Researcher: How does a binder cover exposed hydrophobic side chains on a helical surface while accommodating the acidic and polar groups around them? That is the problem at this site on a hydrolase from Bacillaceae.

The target sequence: MEKQVYTVSVAKREINANESNSPFEFRVVATEEEIDILREMFHLLDSHTFDTFVRAHVPFLQYHEDRENDQYDRQMIHIYGYIEQIGDERTREHIHSMNLSGG

The starting 94-residue minibinder: SIIAAAKAGLRYVRRYERSDSALDKAAANLLKLAFLFIVEAKERYEELANSEDEDEEELEEAREELLYYVERFQHIFRLFRRRVKRRLKKEKKQ

Predicted structure:
Amino acid sequence: MEKQVYTVSVAKREINANESNSPFEFRVVATEEEIDILREMFHLLDSHTFDTFVRAHVPFLQYHEDRENDQYDRQMIHIYGYIEQIGDERTREHIHSMNLSGG
Amino acid sequence: SIIAAAKAGLRYVRRYERSDSALDKAAANLLKLAFLFIVEAKERYEELANSEDEDEEELEEAREELLYYVERFQHIFRLFRRRVKRRLKKEKKQ
């Protein structure tokens, strides 16, 4: 259960053990188990069923209602929240700046 | 059935949705999402299987998607069960 450094790209849905200088990547310090969960989070985003499911519900359901289909928003919140918890301080500050733009 | 088994597993992990452990919380929430995908994929498969005008290729694709989400759910659940077992083992030794 030893922690190692990984670089995460949410846009590319990639996790690498190599460091990167890209400003849109996140640095996390995590165990293999924690990374496996992040990989599974990305697997669910890559599915055709996820895209179809979200498209079918988003135009009908308003964005702010908890009972309606908000799986895409919940999954993105879960991903960024998880990365924040296992990320370094720079990653945490970066994710906080993304949230402050909406309120 | 697949739905009943997944539902039982999900009920077991539901209390960890607000856990202090980042891994336990993430795994529990991810299982909830994966369960919803299983339900949706199963409903789509059954609709296609019961259609008079079913496309055999589309039906097979729906079956493959259903199996994919079941596999994702099982993998995440195995990771979660291993952590719970280790935690309970530690508590017994205290």

Modeller: The binder meets the site with its second and third helices. All structures and binding effects here are predictions, with nothing synthesized or measured. Each variant is compared with the baseline, the best design up to that point.

Researcher: Should I prioritize A34D when choosing which binders to make?

Modeller: No, predicted binding falls sharply. The binder's A34, on helix 2, just grazes target L44, and with aspartate there is no reliable bound structure. A charge beside that leucine probably sheds water without finding a partner.

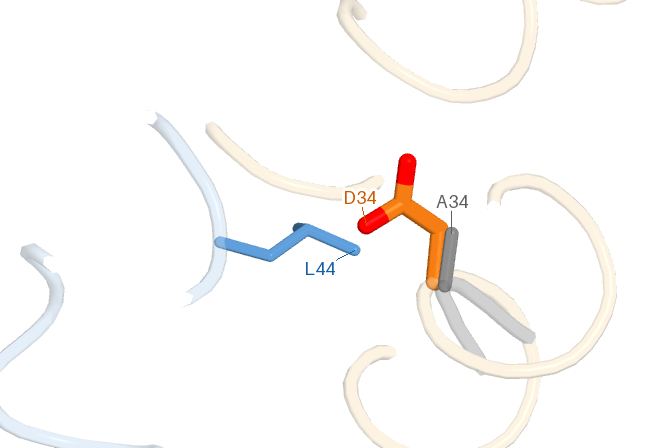
A34D laid onto the earlier pose near target L44, with the old side chain gray, the new one orange and target residues blue. Here and below, any dashes link polar atoms that lie close in one sampled model; the description keeps to bonds found in a majority of the models.

Researcher: Verdict on K32R?

Modeller: Neutral, as modelled. Neither lysine nor arginine at this helix 2 position holds a lasting contact with the target, and the positive charge is preserved. The baseline keeps K32.

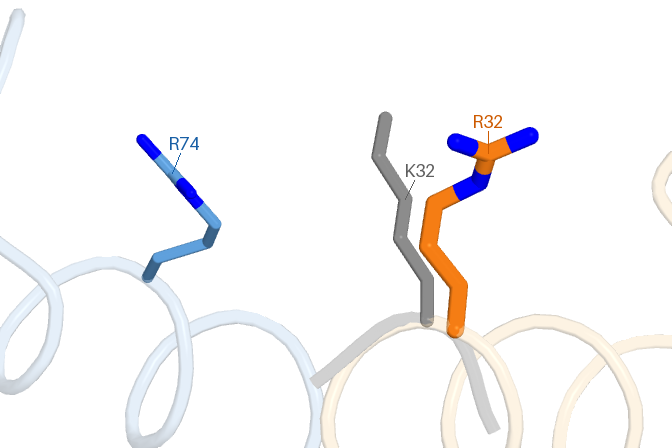
K32R, shown with target R74.

Researcher: Is L23Q/R86Q an improvement or a regression in binding?

Modeller: A large predicted regression. On helix 2, the binder's L23 rests against target E33, E34 and I37, while R86 on helix 3 touches target M1 and forms a salt bridge with E33. The variant has no convincing placement. Losing either the hydrophobic cover or the charge pair could be responsible.

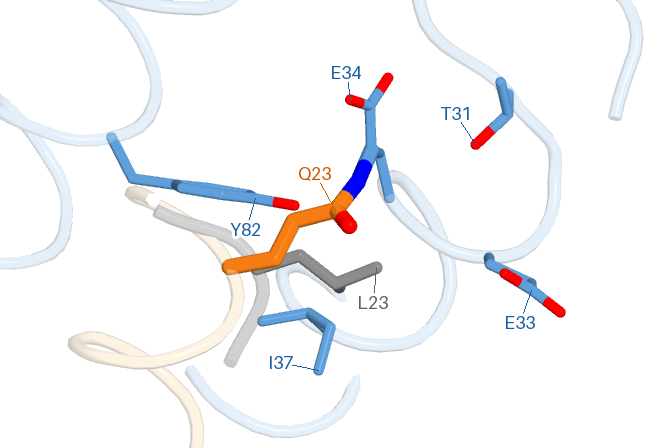
L23Q beside target E33, E34, I37 and Y82.

Researcher: Does Y68K reduce the binder's affinity?

Modeller: Yes, predicted affinity drops steeply. The binder's Y68, on helix 3, hydrogen-bonds to the backbone of target H43, and the lysine variant finds no dependable pose. A flexible, charged chain seems a poor replacement for an aromatic ring here.

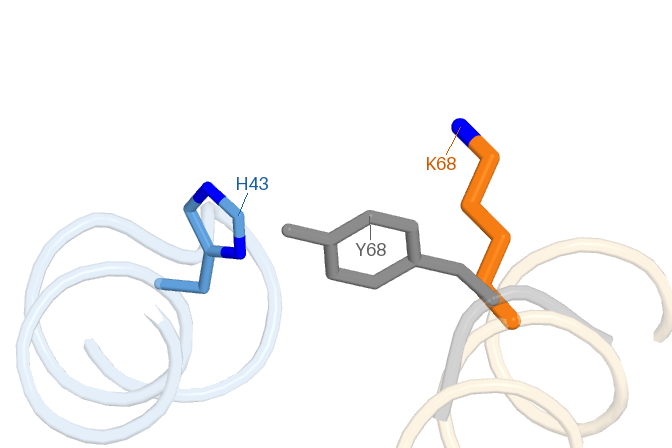
Y68K beside target H43.

Researcher: Should K32D/Y69Q be a priority?

Modeller: No, expected binding is far weaker. The binder's K32 has no stable partner, but Y69 on helix 3 lies against target L44 and S47. The bound arrangement becomes uncertain, and the charge reversal cannot be separated from the replacement of the ring.

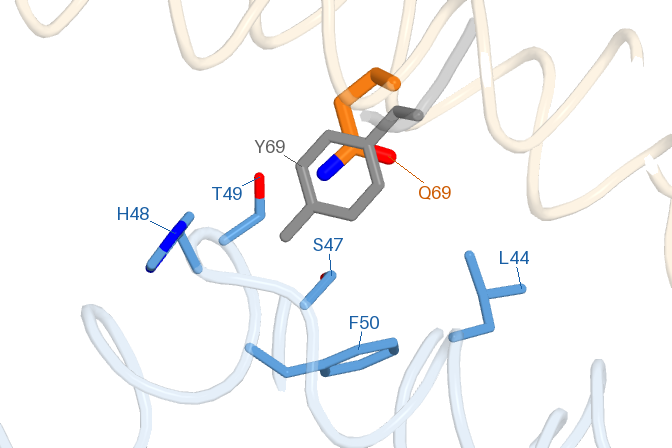
Y69Q among target L44, S47, T49 and F50.

Researcher: What is the verdict on L30P/H75Y?

Modeller: Detrimental, by prediction, and the pose is no longer trustworthy. The binder's L30 sits against target E40, M41 and L44, and its H75 on helix 3 against target E40. Proline removes a central leucine and probably disrupts helix 2, though the bulkier tyrosine may contribute.

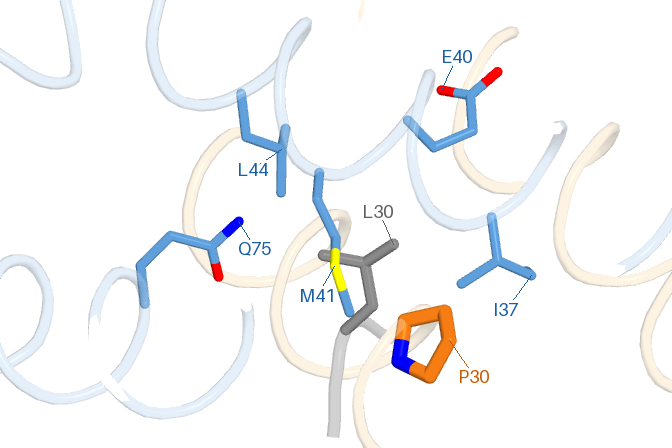
L30P laid onto the earlier pose near target E40, M41 and L44.

Researcher: Does the binder's E40H count as an improvement or a regression?

Modeller: Neither; it is predicted to perform on par. This helix 2 glutamate has no regular partner, whereas histidine reaches target F53 and H57. Elsewhere, binder F37 gains target F53 and binder R82 pairs with target E33. The additions bring no evident benefit, so glutamate stays.

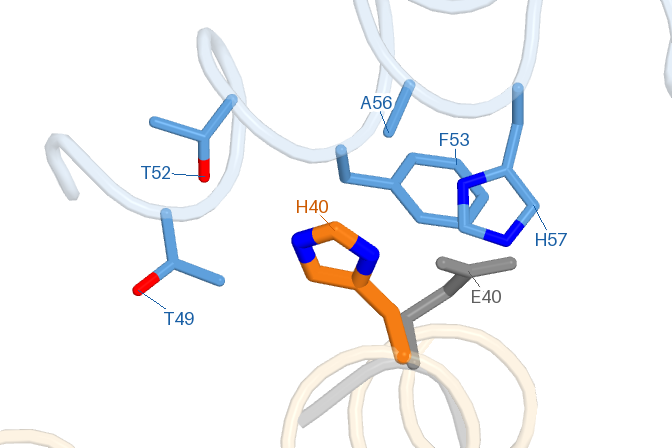
Binder E40H near target F53 and H57.

Researcher: Does E65T lower affinity?

Modeller: No, computed affinity is about the same. On helix 3, the binder's E65 brushes target T49, and threonine settles against it more fully. That small contact apparently adds little, and the baseline is unchanged.

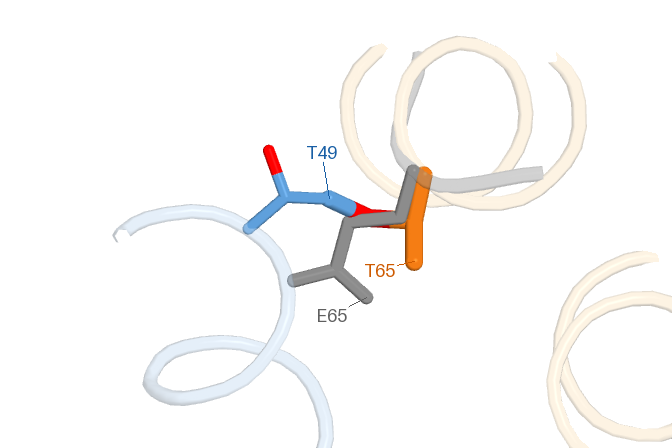
E65T near target T49, with the old binder laid onto the new pose.

Researcher: Should I prioritize F37L?

Modeller: Yes, predicted binding rises. The binder's F37, on helix 2, contacts target L44 and F50; leucine keeps both and adds T49. Binder L33 now reaches target F50, and binder E65 hydrogen-bonds to the target's T49 backbone, although binder Y68 loses its backbone bond. The smaller hydrophobic side chain may let its neighbours seat better. F37L enters the baseline.

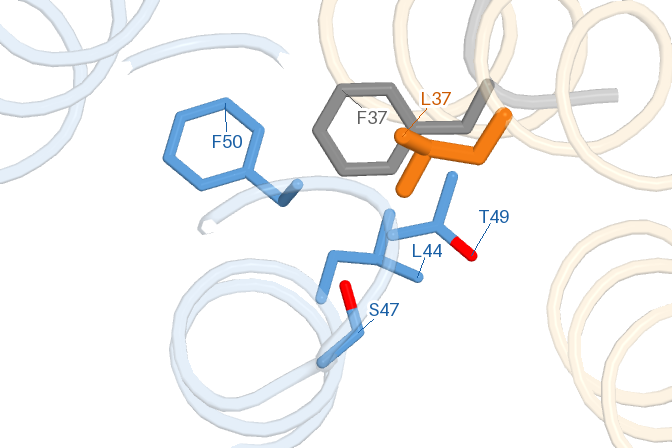
F37L against target L44, T49 and F50.

Researcher: Verdict on N29K/R83M?

Modeller: Detrimental in the prediction. The binder's N29, on helix 2, hydrogen-bonds to target H78, which lysine merely touches. On helix 3, methionine contacts target E33 and I37 but gives up R83's salt bridge to E33. Either lost polar interaction could explain the decline.

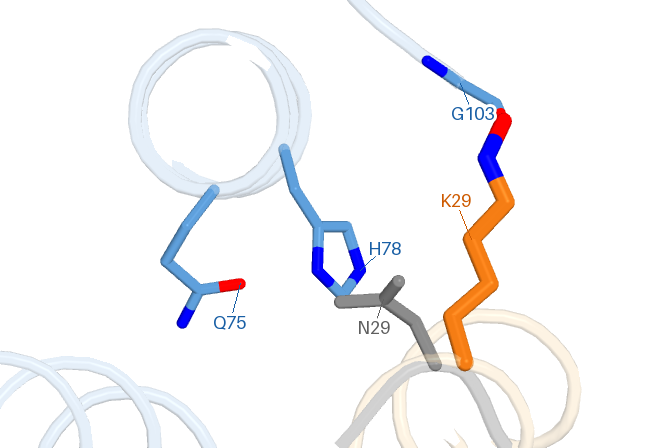
N29K beside target Q75 and H78.

Researcher: Is L36Q a step forward or back for binding?

Modeller: Neither, as computed. In this baseline the binder's L36, on helix 2, has no persistent contact, and glutamine only skims target Q71 and R74. Hydrogen bonds appear elsewhere while contacts with target T49 and F50 are lost, perhaps an even trade. Leucine stays.

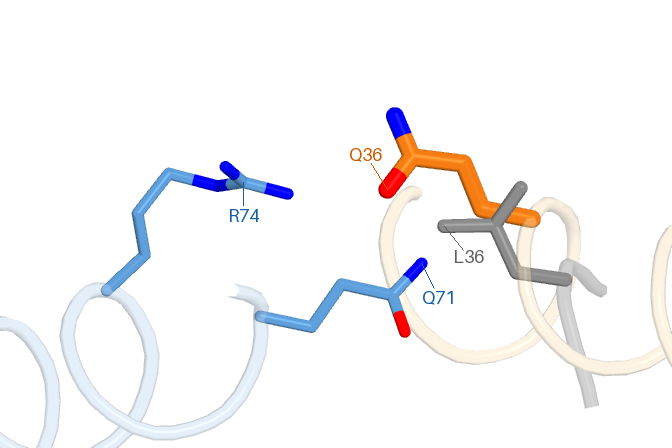
L36Q near target Q71 and R74.

Researcher: Does L33F/Y68W reduce affinity?

Modeller: No, it raises predicted affinity. On helix 2, the binder's F33 touches target L44, F50 and Q75, as leucine does. Where binder Y68 hardly reaches target H43, tryptophan lies against both H43 and L44. Larger rings plausibly bury more of this patch, but neither substitution can take the credit alone. Both join the baseline.

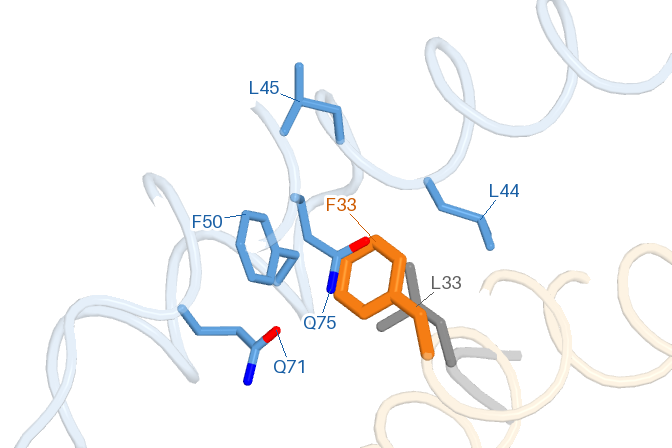
L33F among target L44, F50 and Q75.

Researcher: Is N29H worth prioritizing?

Modeller: There is no particular reason to; expected binding is unchanged. The binder's N29 now simply rests on target H78, and histidine adds a hydrogen bond to that contact. The bond may only replace one with water. The baseline keeps asparagine.

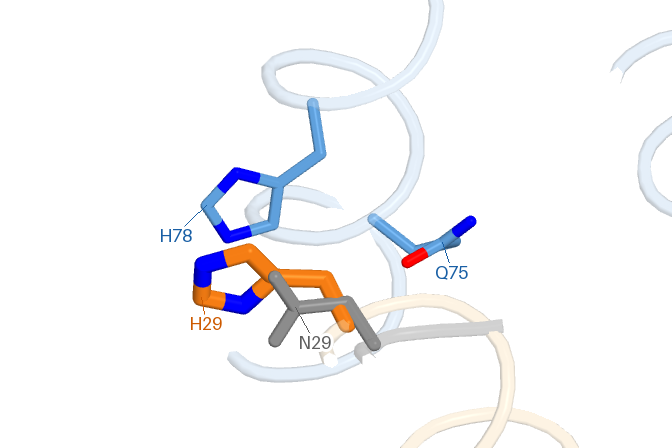
N29H beside target Q75 and H78.

Researcher: And the verdict on A22P/L36K?

Modeller: Predicted to be detrimental. The binder's A22, early in helix 2, fits against target Y82 and Q85, which proline scarcely reaches. Lysine trades binder L36's contact with target Q71 for a position close to the like-charged target R74. The binder shifts, and its N29 leaves target H78. Both repulsion and the looser fit are plausible causes.

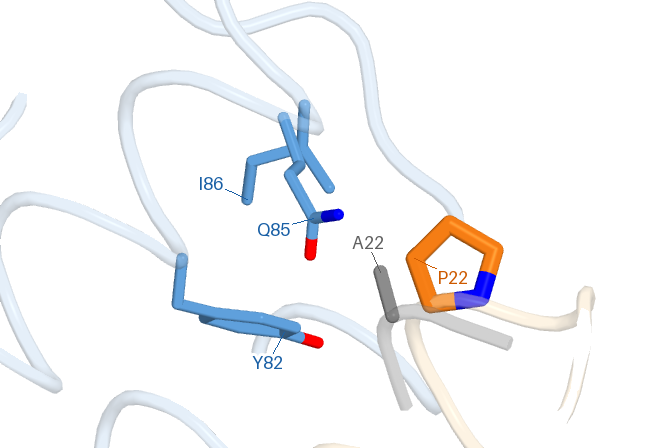
A22P near target Y82, Q85 and I86.

Researcher: Is L23E/L36W an improvement or a regression?

Modeller: A severe regression in modelled binding. The binder's L23 lies on target E33 and E34; glutamate touches target I37 but brings negative charge close to E34. Tryptophan keeps binder L36's contact with target Q71 and adds F50, while binder A22 loses target Y82. Repulsion is a likely contributor, though the extra bulk may also hurt.

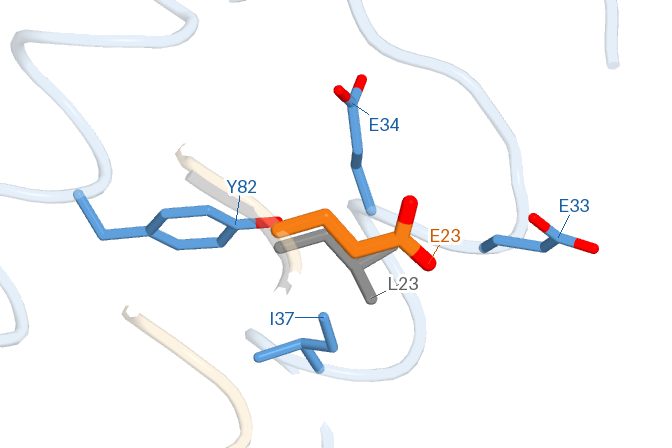
L23E beside target E33, E34 and I37.

Researcher: Does I3V/L37F weaken affinity?

Modeller: Yes, greatly, according to the prediction. Binder position 3, on helix 1, stays out of steady contact either way. Phenylalanine touches target L44 and F50 just as binder L37 does, but the pose moves, and binder F33 leaves target L44 for R74 and H78. Crowding at position 37 would fit the earlier gain from F37L, although an effect of I3V is not excluded.

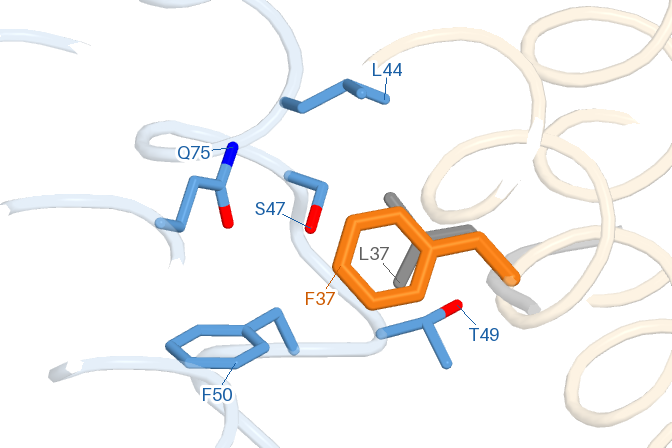
L37F against target L44, T49 and F50.

Researcher: Should I give Y69V priority?

Modeller: Yes, predicted binding improves. In this baseline the binder's Y69 contacts target L44, S47 and T49 and hydrogen-bonds to the latter two, whereas valine only grazes T49. Those losses do not explain a gain. However, binder W68 now reaches target S47 and binder E65 settles on target T49, so valine may make room for them. Glutamine is also smaller than tyrosine, but its poor result comes together with K32D. Y69V joins the baseline.

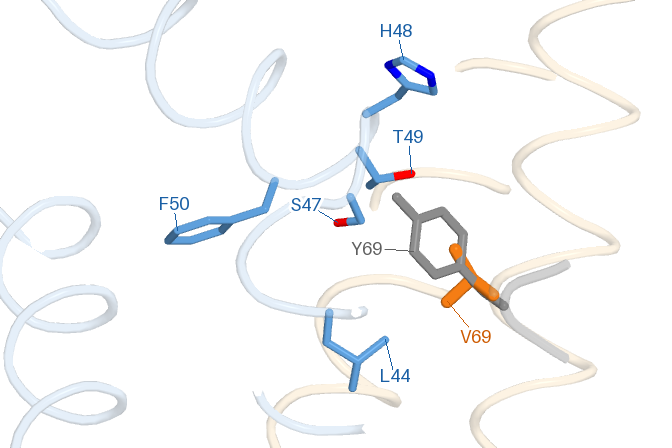
Y69V near target L44, S47 and T49.

Researcher: Verdict on the binder's A34P/E40K?

Modeller: Strongly detrimental, as predicted, with no credible bound pose. The binder's A34 lightly touches target L44, and its E40 now rests against target F53. Proline could kink helix 2, while lysine reverses a charge at the interface. Their effects cannot be told apart.

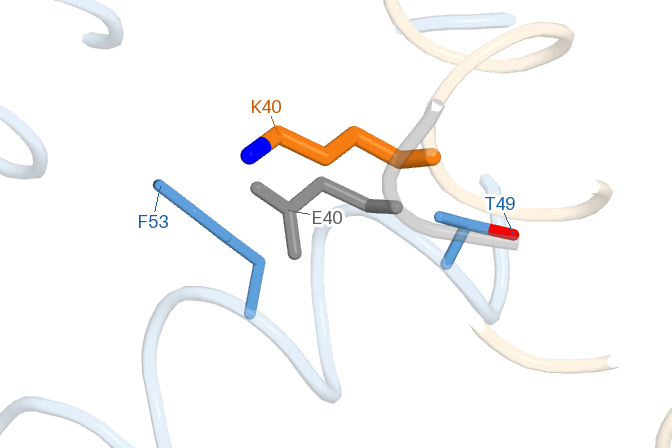
Binder E40K laid onto the earlier pose near target T49 and F53.

Researcher: For binding, is L37R an improvement or a regression?

Modeller: A predicted regression. The binder's L37 nestles against target L44, T49 and F50. Arginine keeps F50 and hydrogen-bonds to target S47 and the L44 backbone. Meanwhile, binder E40 leaves target F53 and nears the like-charged target E68, and binder L79 loses target D36 and I37. The new bonds probably cannot repay placing a long, charged side chain in a hydrophobic spot.

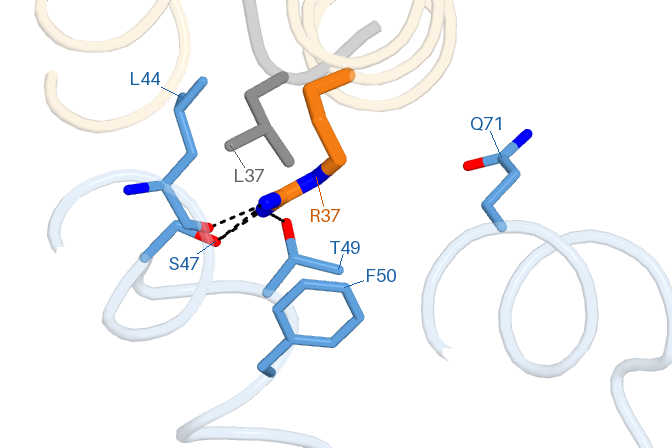
L37R among target L44, S47, T49 and F50.

Researcher: Which design comes out best overall?

Modeller: The one carrying L33F/F37L/Y68W/Y69V. Its predicted binding is far better than the starting design's, and its interface is modelled with confidence.

Its sequence: SIIAAAKAGLRYVRRYERSDSALDKAAANLLKFAFLLIVEAKERYEELANSEDEDEEELEEAREELLWVVERFQHIFRLFRRRVKRRLKKEKKQ

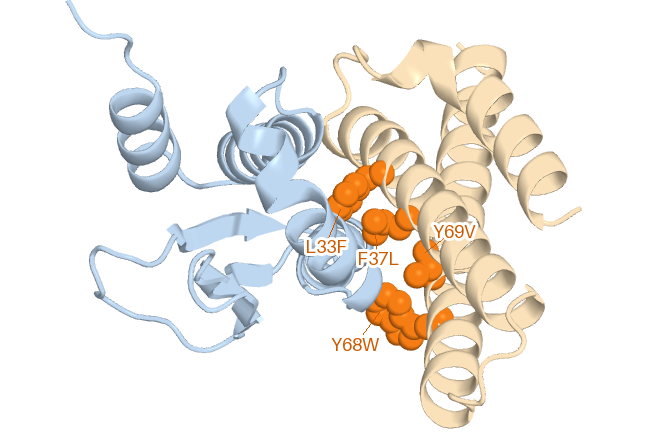
The final complex, with the target pale blue, the binder pale orange and side chains that differ from the start as orange spheres.

Researcher: What does this target want from a binder?

Modeller: The predictions favor well-fitted hydrophobic cover around target L44 and F50, supplied by binder L30, F33, L37 and W68. Size matters by position: leucine is preferred to phenylalanine or arginine at 37, and valine to tyrosine at 69, while the larger rings at 33 and 68 are supported as a pair.

Around that centre, the favored design sets binder A22 and A26 against target Y82, L23 against target E33 and E34, and L79 against target I37. Binder R72 and R86 form salt bridges with target E40 and E33 respectively, and binder E65 hydrogen-bonds to target T49. These contacts look worth keeping, though their individual value is not established. Extra contacts from binder positions 29, 40 and 65 bring no clear predicted gain.

The predictions argue against aspartate at binder position 34, arginine at 37 and lysine at 68, all near target L44. More tentatively, because the evidence comes from paired substitutions, they disfavor proline in helix 2, polar replacements for binder L23, and like charges facing target E34 or R74.